# Designing a minibinder for a Rhizobium IS110 family transposase

Target, an IS110 family transposase from Rhizobium (possibly one domain): MQGKVSFEEDAMPVVYAGVDVSKEWLDVHLHPLGESRRFSNDKTGIRQLKRLLARHRPKSIVMEATGKFHRPAHRSLWLDGFAVAVIDPLRARMFARACGYLAKTDRLDARFLALLAESLRPPAD

Starting binder: SAAEIARLLRLIRRHYRAGDLDRAMRYFHQLDRVLDREERAGRLSRAEVRAIYAAYYEALEADQNQ

The predicted pose of the binder on its target:
């Protein structure tokens, strides 16, 4: 017998990630762990992001389309086999409203994107 | 009003289907204001407002899969 509390559900919760991309930054939130990190939106920051995601192995990762700024991170994650999906801003906000999230600033942060990843589990693309 | 909401929903979906996300978002913000006003006035319940957003989210999902 394993003898440990190694029942799968007892060890770790299922993790979901949201990545909020801007011109200069990658802001990441890991739900339900509650961890948030900021990396630069360049090769160095993307490498650090991948290291974080590889450690926690989220079941789904959601990124909001931000014109072109998300593309390098999205491509890098996709090529490394991460379950990353990109959602357009309109669908993301429509879903937020349907769920009763009252976003006063209407800026969807990484925390909300992580909750969206848990709720929608959009297909990786 | 119901006519105003229906018009905004059609405009949002029309521009979304056309790939004009900027314009679709501008109409979405108008829809937000109208629905918020109707809810505050008691003409729509919170549940009815959420149902409108949910139904339209489903429509947008279908449009993306084209």
């Amino acid at each position: 017998m394993q003898g440990k509390v190694s029942f799968e559900e007892d060890a770790m919760p299922v993790v979901y990630a949201g990545v909020d991309v801007s011109k200069e930054w990658l802001d990441v939130h890991l739900h339900p762990l509650g961890e948030s990190r900021r990396f630069s939106n360049d090769k160095t920051g993307i490498r650090q992001l991948k290291r974080l995601l590889a450690r926690h192995r989220p079941k789904s990762i959601v990124m909001e389309a931000t014109g072109k700024f998300h593309r390098p991170a999205h491509r890098s994650l996709w090529l490394d086999g991460f379950a990353v999906a990109v959602i357009d801003p309109l669908r993301a906000r429509m879903f937020a409203r349907a769920c009763g999230y009252l976003a006063k600033t209407d800026r969807l942060d990484a925390r909300f994107l992580a909750l969206l990843a848990e709720s929608l589990r959009p297909p990786a693309d | 009003s119901a006519a105003e909401i229906a018009r905004l929903l059609r405009l949002i979906r029309r521009h979304y289907r056309a790939g004009d996300l900027d314009r679709a978002m501008r109409y979405f913000h108008q829809l937000d204001r109208v629905l918020d006003r109707e809810e505050r006035a008691g003409r729509l319940s919170r549940a009815e407002v959420r149902a409108i957003y949910a139904a339209y989210y489903e429509a947008l999902e279908a449009d993306q899969n084209q």

All structures and binding outcomes here are computed predictions, not measurements.

## The helical face around target M94

Q: Is the binder's Y53K variant going to bind the target worse?

A: Yes, far worse, by prediction. Binder Y53, on helix 3, lies against target M94, R97 and A98; with lysine, no reliable complex emerges. Losing the ring and placing a positive charge beside R97 may both hurt.

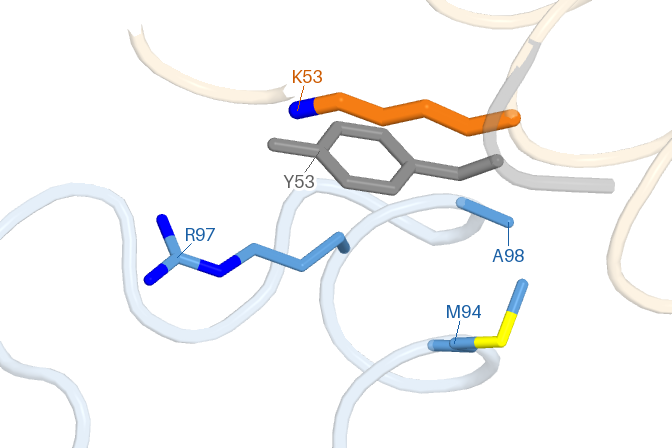
Y53K beside target M94, R97 and A98, with the old side chain gray, the new orange and target residues blue. These views use one predicted model apiece and draw its polar contacts as dashes; some don't hold up in repeat predictions, and the text doesn't count them.

Q: Is L21W+R50F worth synthesizing for tighter binding?

A: No, it is predicted to bind worse. On helix 2, binder W21 keeps target P89 but trades L90 for D88. On helix 3, binder F50 keeps target G100 but loses A98. Either lost nonpolar contact could matter.

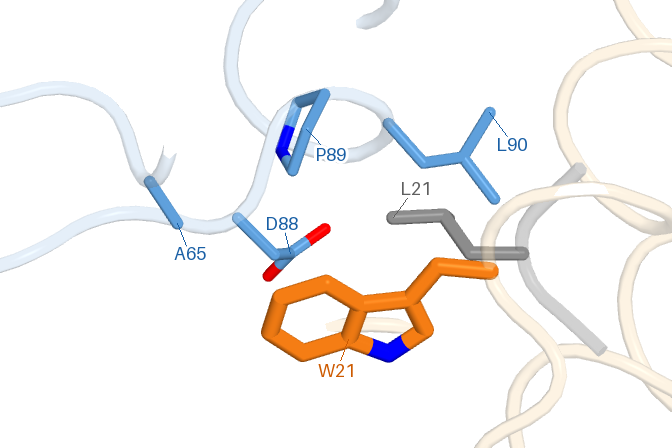
L21W with target A65, D88, P89 and L90.

Q: Can you tell me whether Y57W+L60G improves affinity?

A: No, predicted affinity drops sharply. These helix 3 residues together cover target L90, R91, M94, F95 and L120, and the candidate has no dependable placement. Tryptophan may crowd the site, while glycine removes packing and may loosen the helix.

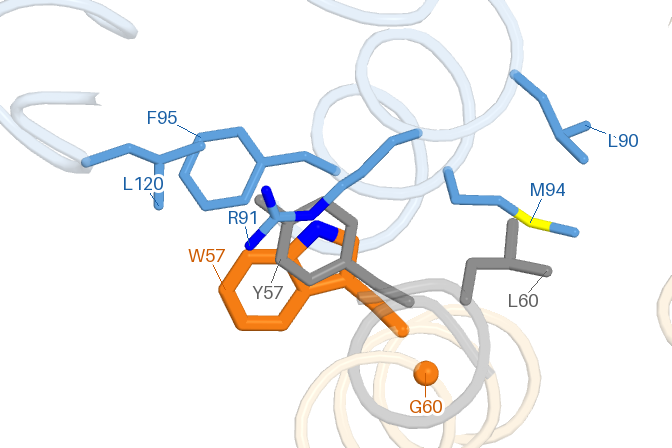
Y57W+L60G with target L90, R91, M94, F95 and L120.

Q: Is Y53R a weaker or stronger partner for the target?

A: Much weaker, as modelled, with no convincing complex. Like lysine, arginine brings positive charge toward target R97, and it apparently cannot replace the ring against M94 and A98.

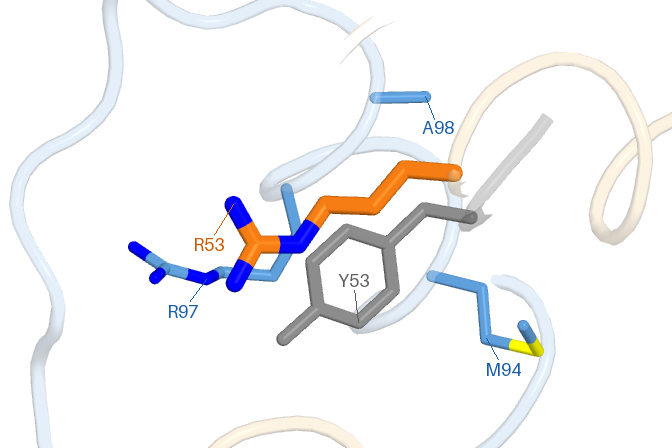
Y53R with target M94, R97 and A98.

Q: In which direction does Y57F shift affinity?

A: Upward, by prediction, making this the best design so far. Binder F57 touches the same target residues as tyrosine: R91, M94, F95 and L120. The contacts alone do not explain the gain, but this largely nonpolar patch may prefer a ring with no hydroxyl to bury.

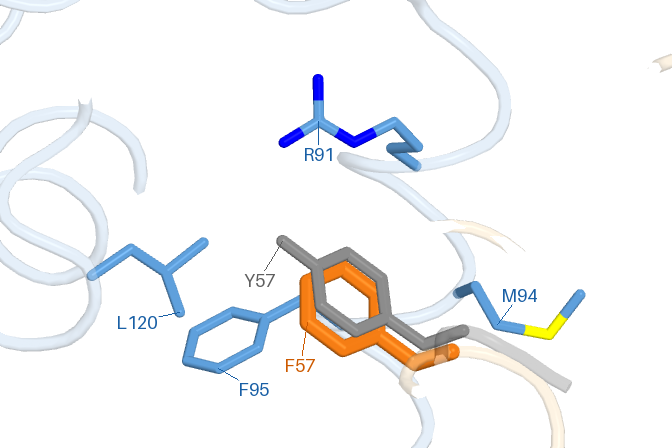
Y57F with target R91, M94, F95 and L120.

Q: Will F57A bind worse?

A: Yes, computed binding weakens. Alanine reaches only target M94, giving up R91, F95 and L120, and binder L60 also loses target R91. A methyl group seems too small for this patch.

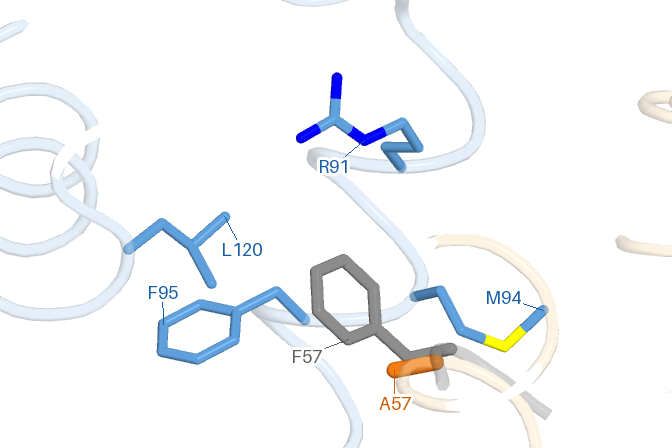
F57A with target R91, M94, F95 and L120.

## Helix 2 and target R97 and D106

Q: Is F28Y+D32V worth making for tighter binding?

A: Yes, predicted binding improves, and both substitutions join Y57F. Binder Y28 still rests on target L90, R93 and M94, and adds hydrogen bonds to R97 and D106. Binder V32 packs against target R97, replacing a salt bridge. The new hydroxyl plausibly suits these polar neighbours, though the two substitutions' effects cannot be separated.

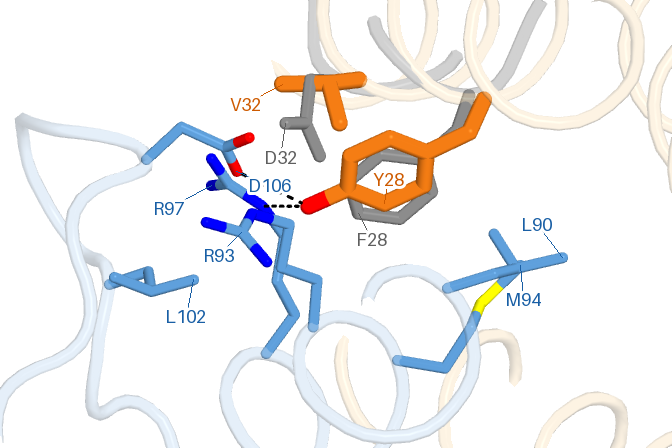
F28Y+D32V with target L90, R93, M94, R97, L102 and D106.

Q: Does M25W+Y28S improve affinity?

A: No, modelled affinity falls steeply, and the binder's placement becomes uncertain. Serine removes the ring that spans target L90 to D106, while tryptophan may be too bulky where binder M25 meets target P89 and L90.

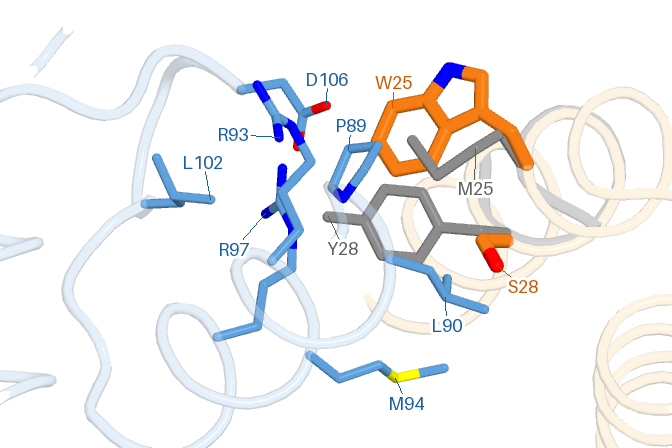
M25W+Y28S laid onto the earlier pose, near target P89, L90, M94, R97 and D106.

## Helix 3 and its neighbours

Q: Is Y56Q a weaker or stronger partner?

A: Stronger, the prediction suggests, and it is carried forward. On helix 3, tyrosine only grazes target M94, whereas glutamine settles against it, although binder I12 loses its own M94 contact. The slimmer, flexible side chain may fit better here.

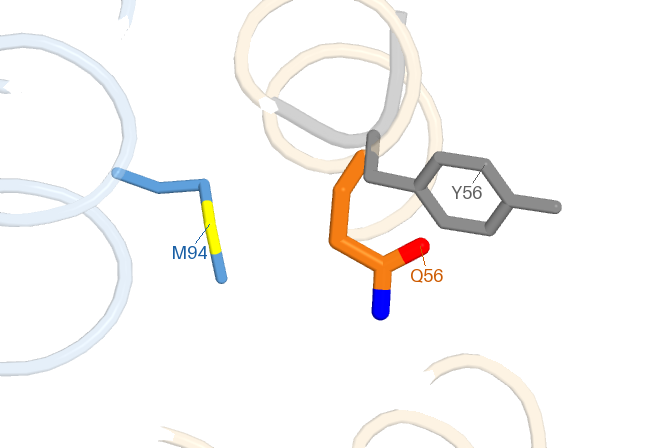
Y56Q with target M94.

Q: Which way does Y28R+L60Y move affinity?

A: Far downward, as computed. The binder sits differently, and both positions leave target L90 and M94. Binder R28 hydrogen-bonds to the backbone of target W78 and F82, and binder Y60 touches target H74 and W78. These new contacts probably signal a disrupted original fit.

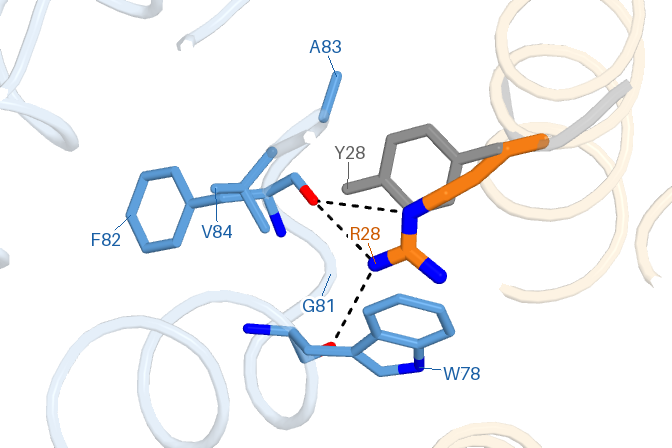
Y28R with the old binder laid onto the new pose, near target W78, G81, F82, A83 and V84.

Q: Is R50M going to bind worse?

A: No, about equally, by prediction, so the best design so far keeps R50. Contact shifts from target A98 to C99, suggesting a fairly tolerant position at the edge of the interface.

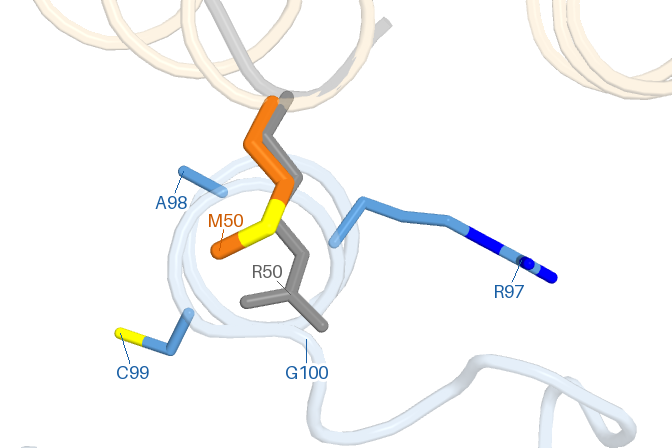
R50M with target R97, A98, C99 and G100.

## The surroundings of target R91 and R97

Q: Does Y16I+Q56F merit synthesis if we want tighter binding?

A: No, it is expected to bind far worse, with no trustworthy arrangement. Binder Y16, on helix 1, hydrogen-bonds to target D88 and R91, which an isoleucine side chain cannot do. Binder F56 also returns a ring to a spot beside target M94 where glutamine outperforms tyrosine.

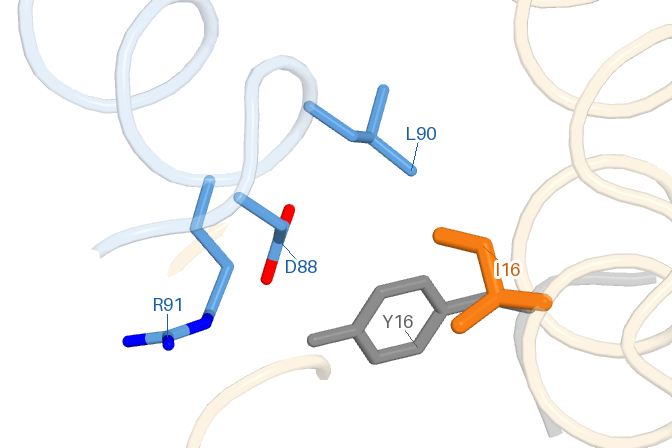
Y16I laid onto the earlier pose, near target D88, L90 and R91.

Q: Could you say whether Y53E improves affinity?

A: No, predicted affinity drops greatly. Glutamate forms a salt bridge with target R97, as does binder D36, but loses target M94 and A98. Binder Y16 and Y28 lose hydrogen bonds to target R91 and R97 respectively, and binder I12 leaves target L90. With both charges faring badly here, the ring's packing is probably what matters.

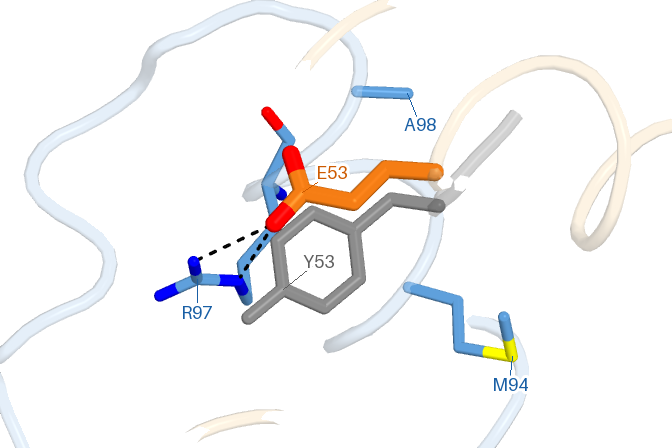
Y53E with target M94, R97 and A98.

Q: Does Y28H make a weaker or stronger partner?

A: Weaker, as modelled. Histidine keeps target L90 and M94 but loses R93 and the hydrogen bonds to R97 and D106; binder I12 also loses target L90. The smaller ring seems to lack tyrosine's reach.

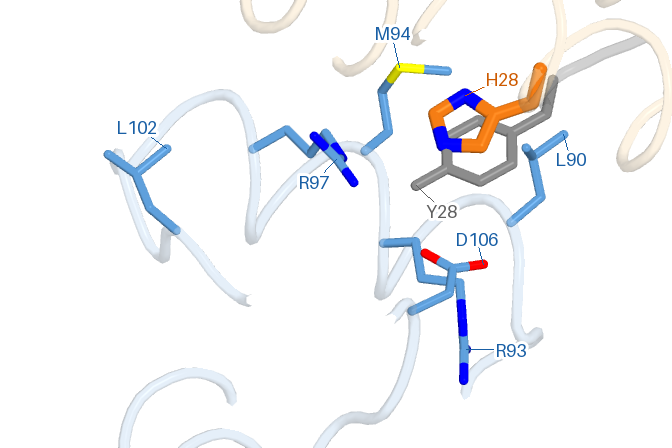
Y28H with target L90, R93, M94, R97, L102 and D106.

Q: In which direction does Y16V+A24D shift affinity?

A: Downward, by prediction. Binder V16 merely brushes target L90, losing D88 and R91, and binder Y28, L60 and E61 lose some packing. Gains elsewhere apparently fall short: binder D24, on helix 2, meets target L90 more fully than alanine, binder R50 reaches target G100, and binder Q64 hydrogen-bonds to target R91.

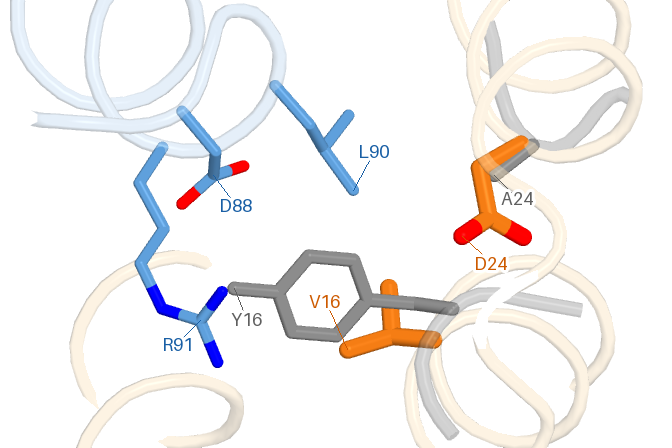
Y16V+A24D with target D88, L90 and R91.

Q: Will Y16F+E61K bind worse?

A: Yes, computed binding is far worse, with no well-defined complex. Phenylalanine lacks the hydroxyl for bonding to target D88 and R91. On helix 3, lysine replaces binder E61's salt bridge to R91 with likely repulsion. Either change could be responsible.

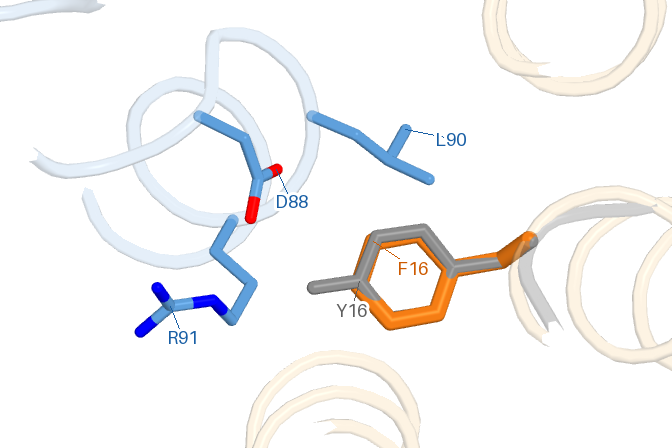
Y16F laid onto the earlier pose, near target D88, L90 and R91.

Q: Is Y28T+Q56K worth synthesizing for tighter binding?

A: No, it is predicted to bind much worse and finds no reliable position. Threonine probably cannot span tyrosine's contacts from target L90 to D106, and lysine brings a charge beside nonpolar target M94.

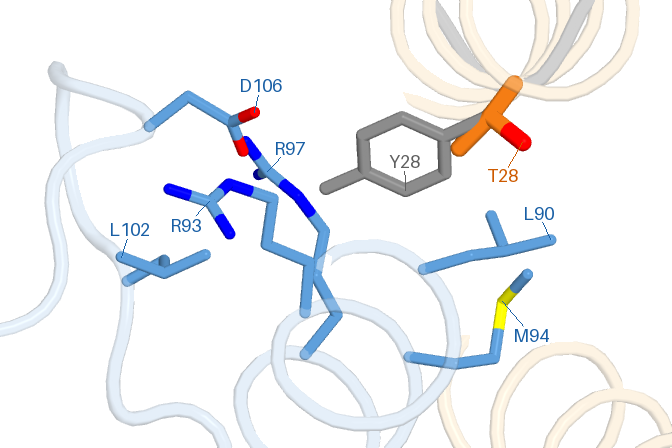
Y28T laid onto the earlier pose, near target L90, R93, M94, R97 and D106.

Q: Does Y16L+H29Y improve affinity?

A: No, modelled affinity drops. Binder L16 keeps target L90 but loses D88 and R91, and binder E61 loses packing against R91. Binder Y29, on helix 2, adds a hydrogen bond to target D106, which histidine only touches. Binder Q64 bonds to target R91, and binder R50 reaches target G100. These gains seemingly cannot replace Y16.

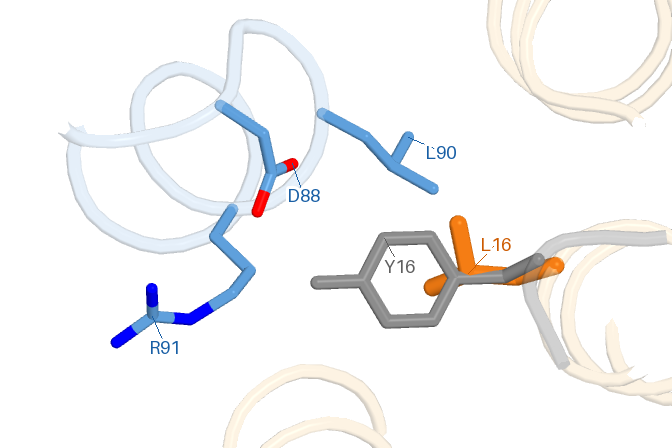
Y16L with target D88, L90 and R91.

## The whole interface

The best design overall is F28Y+D32V+Y56Q+Y57F, predicted to bind far better than the start, with a confidently modelled interface.

Final sequence: SAAEIARLLRLIRRHYRAGDLDRAMRYYHQLVRVLDREERAGRLSRAEVRAIYAAQFEALEADQNQ

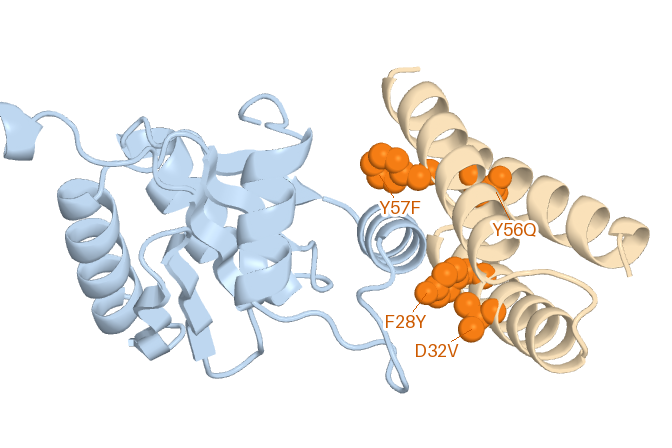
The final complex, with the target pale blue, the binder pale orange and side chains that differ from the start as orange spheres.

The predictions favor a binder that covers target L90, M94, F95 and A98 with rings and other nonpolar side chains while pairing with the charged residues around them. Tyrosine suits binder positions 16 and 28, where it can hydrogen-bond to target D88 and R91, and to R97 and D106, respectively. Binder position 53 favors tyrosine over every charged replacement tried, 57 favors phenylalanine, and 56 favors glutamine over tyrosine.

In support, binder L21, M25 and L60 pack around target L90, binder V32 rests on target R97, and binder E61 pairs with target R91, though none of these positions is tested alone. Binder position 50 tolerates methionine. The predictions argue against charge at 53, smaller side chains at 28 or 57, and, on the evidence of paired substitutions only, replacing Y16.